# Fitting an antibody to a charged coiled coil

How does an antibody grip helices covered in charge? This site, on a coiled coil domain-containing protein from a Deltaproteobacteria bacterium, scatters a few hydrophobic residues among glutamates, arginines and other polar groups. Burying a charge costs it its water, so a binder must offer something in return.

Target: MLRKAYLKKLESRLEDWVDEISRIRGEAEKAKADMKITYREQLEVLRSRQERALERIRELRDAGAGNWGKFKSSAEGAVEDLKKAVEDAIAKLRKSA

Starting antibody Fv: VH: QVQLQESGPGLVKPSETLSLTCTVSGGWIRFYPWSWIRQPPGKGLEWIGYIFDNGSTDYNPSLKSRVTISVDTSKKQFSLKLSSVTAADTAVYYCARADYFGFDLIEAIWGQGTMVTVSS VL: QSALTQPASVSGSPGQSITISCTGTSSDVGGYGYVSWYQQHPGKAPKFMIYDTSKRPSGVSNRFSGSKSGNTASLTISGLQAEDEADYYCSSSSERDKTAFGGGTKLTVL

Co-folded model of the target and the binder:
Amino acid sequence: MLRKAYLKKLESRLEDWVDEISRIRGEAEKAKADMKITYREQLEVLRSRQERALERIRELRDAGAGNWGKFKSSAEGAVEDLKKAVEDAIAKLRKSA
Amino acid sequence: QVQLQESGPGLVKPSETLSLTCTVSGGWIRFYPWSWIRQPPGKGLEWIGYIFDNGSTDYNPSLKSRVTISVDTSKKQFSLKLSSVTAADTAVYYCARADYFGFDLIEAIWGQGTMVTVSS
Amino acid sequence: QSALTQPASVSGSPGQSITISCTGTSSDVGGYGYVSWYQQHPGKAPKFMIYDTSKRPSGVSNRFSGSKSGNTASLTISGLQAEDEADYYCSSSSERDKTAFGGGTKLTVL
């Protein structure tokens, strides 16, 4: 897979999870007062994981051929960590509801 | 590192439209809300508005009837149009990248600013 | 729109601690709204210093701290240094809308 095509695919996967974070943020705006603190805590975790994933992808984009594989694994790991964080946040929010 | 740079005419005639562009380098255009802020000489900061990653906008009510913020993702740029300007619109104009902190939007990264003077 | 009230100026000597206040309402500073602080040196863009009332972004000295009580937020600068001389702005959100900036406070280091 060409580097540019792979980067676009990885960015598309990230976008899907960022869209889900936006959905959670919309729910938080409508949430009852007793749930708002829980939503705020989860959204802060998700923002941190999103920032990490974006940074790893930027590093992969800037990487030279000799380091591509290392940065690819790091970027893939960060996107996977974001996915898990989103899934965990949804589970916590359902349990607290 | 993400850098933001404002560009546009430094002098605008009264009743015309002020038009500015912010160019984003070293980062992503799509994953962040973007904002415009202004500061009249010797005065404080005033929010103009936001454009969000879904394309929606939120404008300062005092300016809303005259403001349009838009984004061009292919050029990594977002823009401000402020119509029907007067001398009161003379200010340094900043663009900024916002980040969410819980429910709040915080201007985390600022451009260096560009002075716009409204004068005949 | 909410107005956030800041003192026009404060001053201190090198090594001292100073506090800048930002007073709002129960619908912004006193409610679920959190306070952010920005530092602006003359001729420069504002720099983001404090978010979520008391949290520092990476790269901001721990000499800068924030807190709130009731409808008033405070920025405290300990171990005052000459380079801290700047204008300081607070911002707070309401439950639904972004709050405007405070009027700004000029800090003079004597």

Numbering is sequential along each chain. All structures and binding changes here are computed predictions, unconfirmed by experiment. Each candidate is compared with the baseline, the best design so far.

## Candidate 1

Q: What happens with heavy-chain R to K at position 30 and Y to F at position 100?

A: Predicted affinity decreases. R30 formed a salt bridge with target E15, while Y100 lay against target R25 and hydrogen-bonded through its backbone to R47. The candidate cannot be placed reliably, and neither mutation can be singled out.

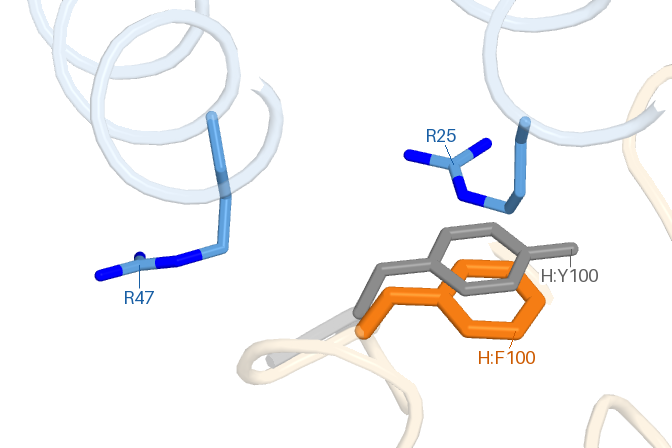
Heavy-chain Y to F at position 100 near target R25 and R47, with the old side chain gray, the new orange and target residues blue. The close-ups each come from a single predicted structure, whose polar contacts are dashed; only those that persist from model to model count as bonds in the text.

## Candidate 2

Q: What about heavy-chain R to A at position 30, in CDR-H1?

A: It ranks lower, with an uncertain pose. Alanine has neither the charge nor the reach to pair with target E15, which suggests that the salt bridge matters.

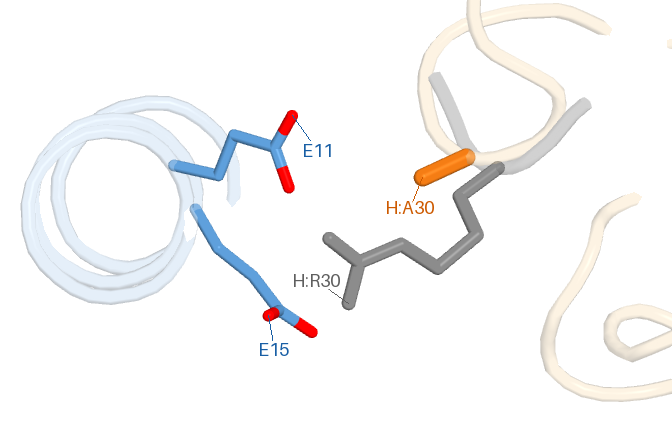
Heavy-chain R to A at position 30, overlaid on the earlier pose, with target E11 and E15.

## Candidate 3

Q: Suppose the heavy chain takes W to F at position 28 and F to M at position 103?

A: This is a predicted gain, and the new baseline. W28 touched target E11, L54 and I57; F28 meets L54, R58 and R61. In CDR-H3, M103 keeps target A28 but gives up K36 and L43. Light-chain K55 also no longer sits close to the like-charged target R40. Either mutation could be responsible.

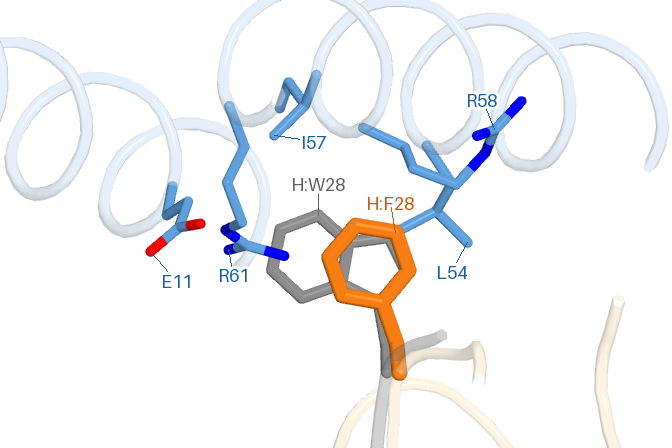
Heavy-chain W to F at position 28, with target E11, L54, I57, R58 and R61.

## Candidate 4

Q: How does heavy-chain F to S at position 28 fare?

A: Predicted affinity decreases sharply, and no dependable pose emerges. Small, polar serine probably cannot cover target L54 and the stems of R58 and R61 as the ring does.

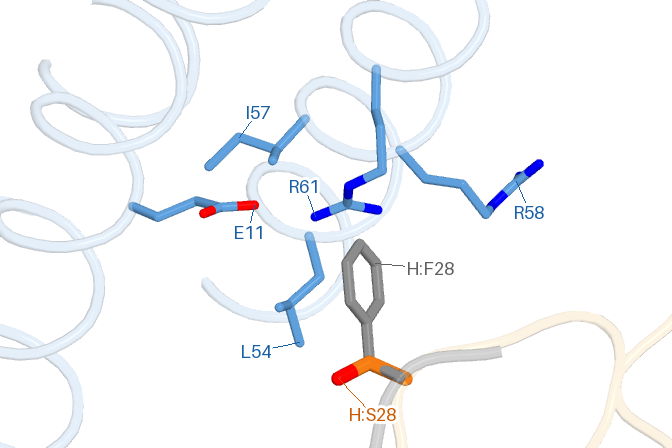
Heavy-chain F to S at position 28, with target E11, L54, I57, R58 and R61.

## Candidate 5

Q: What follows from heavy-chain Y to W at position 32 with light-chain R to H at position 96?

A: A large predicted loss follows, with the pose unresolved. Y32 hydrogen-bonded to target E51 and rested against E51 and L54; tryptophan is bulkier and lacks the hydroxyl. R96 had no stable target contact, but may share the blame.

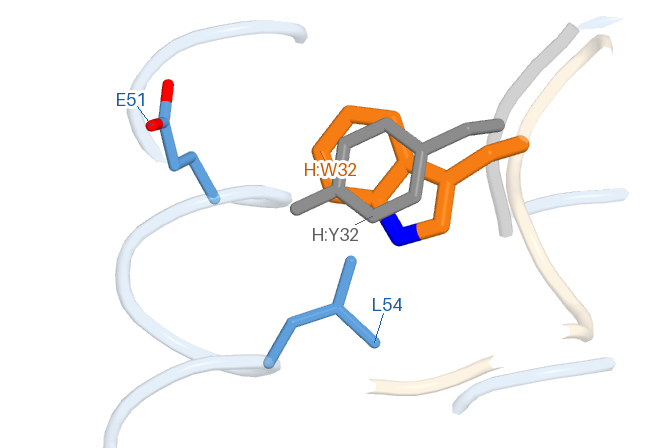
Heavy-chain Y to W at position 32, with target E51 and L54.

## Candidate 6

Q: And heavy-chain M to F at position 103 with light-chain R to E at position 96?

A: The pair ranks much lower. A rigid ring replaces the flexible methionine that touched target A28, while a charge reverses in CDR-L3. Without a trustworthy pose, the cause stays open.

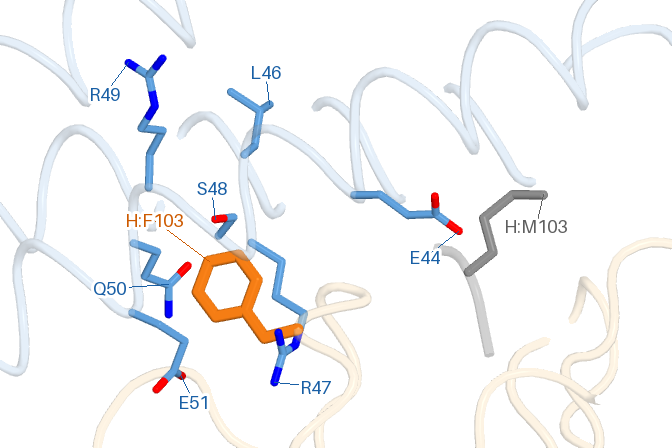
Heavy-chain M to F at position 103, overlaid on the earlier pose, with target E44 and L46 through E51.

## Candidate 7

Q: What do heavy-chain M to L at position 103 and I to V at position 106 do?

A: Predicted affinity increases, and both are carried forward. L103 lies against target R40 instead of A28, plausibly along its hydrocarbon stem. Position 106 has no lasting target contact in either form. Light-chain Y51 now touches and hydrogen-bonds to target E44. The mutations' separate shares are unknown.

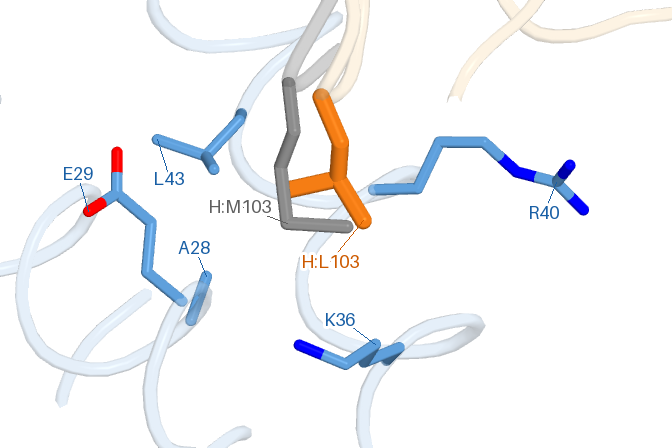
Heavy-chain M to L at position 103, with target A28, E29, K36, R40 and L43.

## Candidate 8

Q: What comes of heavy-chain F to Y at position 28?

A: The result is a predicted loss. In this baseline F28 meets target L54, I57 and R58; Y28 keeps L54 but trades the others for R61. The added hydroxyl may push the ring off the hydrophobic patch.

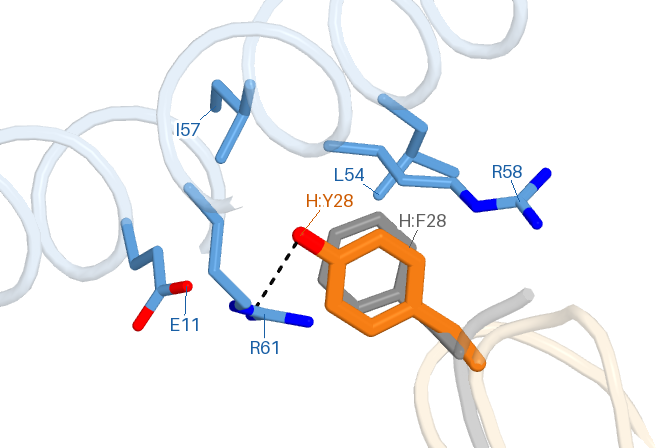
Heavy-chain F to Y at position 28, with target E11, L54, I57, R58 and R61.

## Candidate 9

Q: Where does light-chain E to Y at position 95, in CDR-L3, leave us?

A: It ranks higher and becomes the baseline. E95 lay against target E29, acid beside acid. Y95 keeps that contact and extends across R25 and G26, although light-chain Y51 loses its packing with target E44. A neutral ring probably avoids repulsion and fills the space that glycine leaves open.

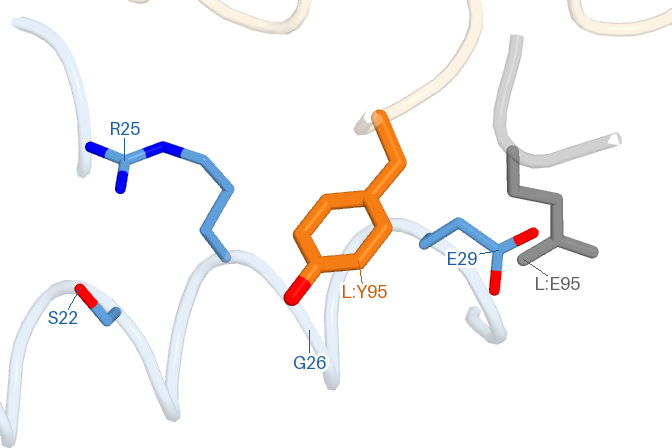
Light-chain E to Y at position 95, the old binder overlaid on the new pose, with target S22, R25, G26 and E29.

## Candidate 10

Q: What about heavy-chain D to E at position 58, in CDR-H2?

A: Predicted affinity increases, so the mutation stays. Neither acid makes sustained contact with the target, and the contacts do not explain the gain.

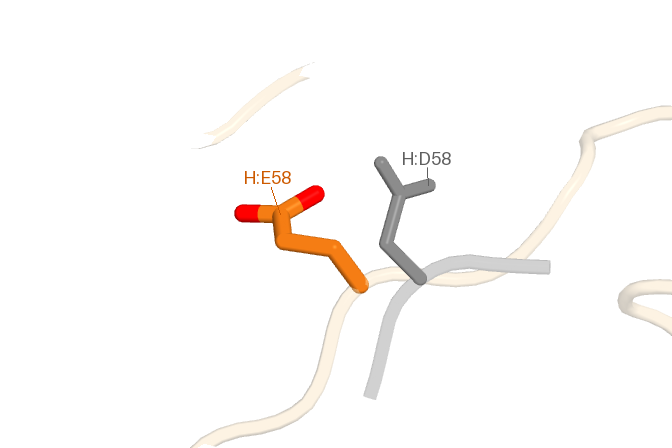
Heavy-chain D to E at position 58, with no target residue close enough to draw.

## Candidate 11

Q: Suppose we combine heavy-chain R to K at position 30 with light-chain R to S at position 96?

A: The predicted loss is large. K30 only grazes target E15, where arginine made a salt bridge, and S96 brushes target E29. Hydrogen bonds from heavy-chain G102 and light-chain Y51 to target E44 disappear. Lysine may be a poor substitute for arginine's broad charged group, though either mutation could contribute.

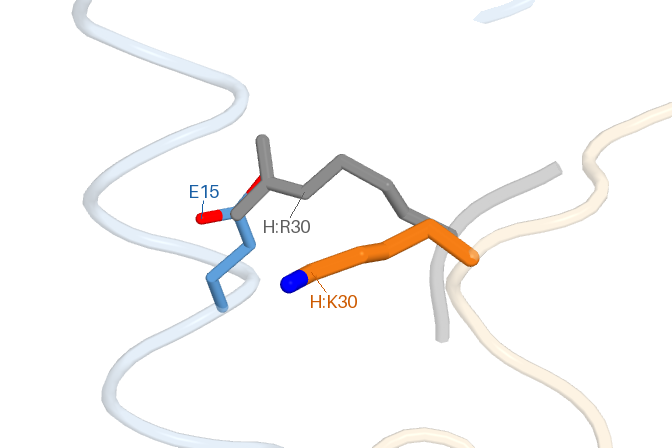
Heavy-chain R to K at position 30, with target E15.

## Candidate 12

Q: How do heavy-chain D to Q at position 104 and light-chain K to V at position 55 fare?

A: They rank far lower, with no reliable pose. D104 had no persistent target contact and K55 only skimmed target R40, so the old contacts explain little.

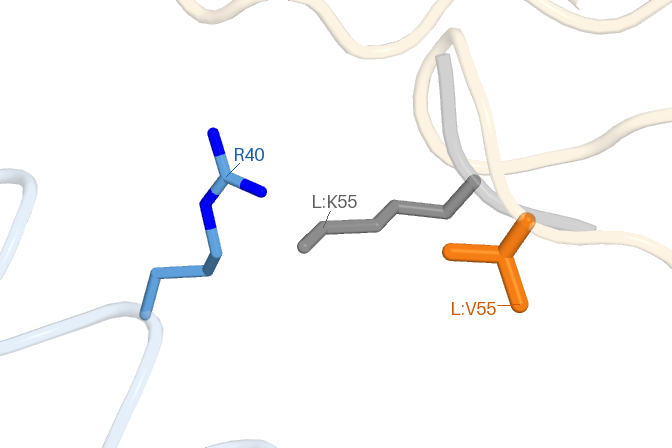
Light-chain K to V at position 55, overlaid on the earlier pose, with target R40.

## Candidate 13

Q: What if heavy-chain L to F at position 103 accompanies light-chain Y to E at position 95?

A: Predicted affinity decreases steeply. Both mutations restore starting residues. F103 leaves target R40 for A28 and K36, while E95 abandons R25, G26 and E29 for a salt bridge with K36. The G102 and Y51 hydrogen bonds to target E44 vanish. The new ion pair apparently cannot repay what is lost.

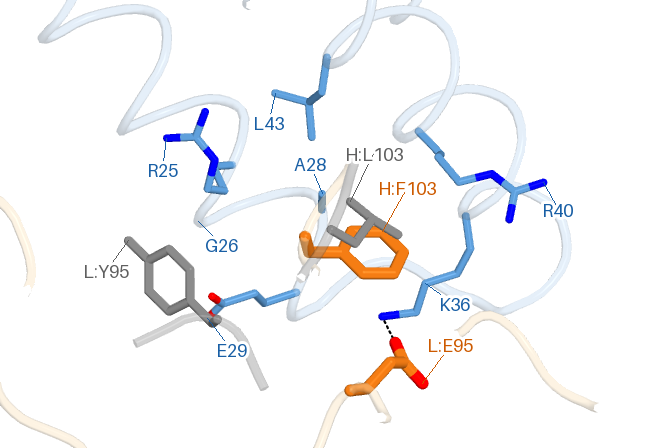
Heavy-chain L to F at position 103 and light-chain Y to E at position 95, with target R25, G26, A28, E29, K36, R40 and L43.

## Candidate 14

Q: What does light-chain R to S at position 96 do alone?

A: It gives a predicted loss. S96 makes only glancing contact with target E29, and neighboring Y95 slips off target G26. Arginine, despite lacking a stable target contact, may help position the loop. This mutation probably accounts for part of candidate 11's loss.

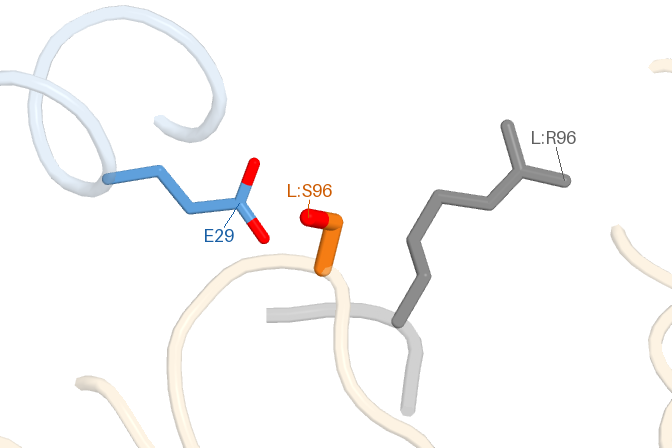
Light-chain R to S at position 96, the old binder overlaid on the new pose, with target E29.

## Candidate 15

Q: What happens with heavy-chain D to G at position 99?

A: It ranks much lower, and its placement is uncertain. D99 sat near the like-charged target E51, so removing it might seem helpful. Perhaps glycine loosens CDR-H3, or the aspartate supports the loop's shape.

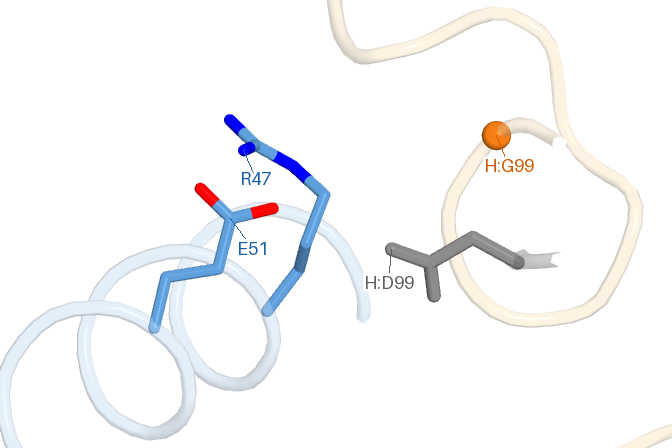
Heavy-chain D to G at position 99, with target R47 and E51.

## Candidate 16

Q: And heavy-chain A to H at position 108 with light-chain R to S at position 96?

A: Predicted affinity decreases greatly. Neither original residue held a target contact; H108 now grazes target R47, while S96 finds no regular partner. The loss exceeds that of S96 alone, suggesting that histidine adds a cost, though the contacts do not show why.

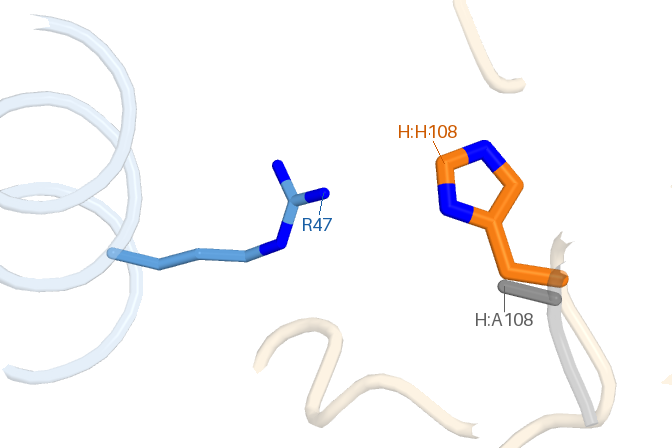
Heavy-chain A to H at position 108, with target R47.

## What this target wants

Candidate 10 is the overall best, ranking far above the start with a confidently modelled interface. It carries heavy-chain F28, E58, L103 and V106, and light-chain Y95.

Final design: VH: QVQLQESGPGLVKPSETLSLTCTVSGGFIRFYPWSWIRQPPGKGLEWIGYIFDNGSTEYNPSLKSRVTISVDTSKKQFSLKLSSVTAADTAVYYCARADYFGLDLVEAIWGQGTMVTVSS VL: QSALTQPASVSGSPGQSITISCTGTSSDVGGYGYVSWYQQHPGKAPKFMIYDTSKRPSGVSNRFSGSKSGNTASLTISGLQAEDEADYYCSSSSYRDKTAFGGGTKLTVL

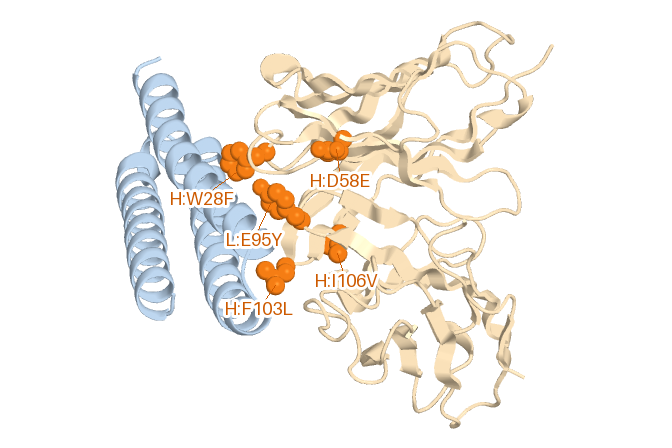
The final complex, with the target pale blue, the binder pale orange and side chains that differ from the start as orange spheres.

The predictions favor aromatic cover around target L54. Heavy-chain F28 meets L54, I57 and R58, F31 spans L14, E15, V18 and L54, and Y32 adds a hydrogen bond to E51. Beside them, heavy-chain position 30 favors arginine, paired with target E15.

In CDR-H3, Y100, F101 and L103 lay uncharged side chains against target R25, R47 and R40, although leucine was never tested alone. Target E44 accepts hydrogen bonds from the heavy-chain G102 backbone and light-chain Y51. Light-chain D52 pairs with target R40, and light-chain position 95 favors tyrosine over an acid beside target R25, G26 and E29.

The predictions argue against serine or tyrosine at heavy-chain 28, alanine at 30 and, less certainly, a return to phenylalanine at 103. They also favor keeping heavy-chain D99 and light-chain R96, even though one looks repulsive and the other looks idle.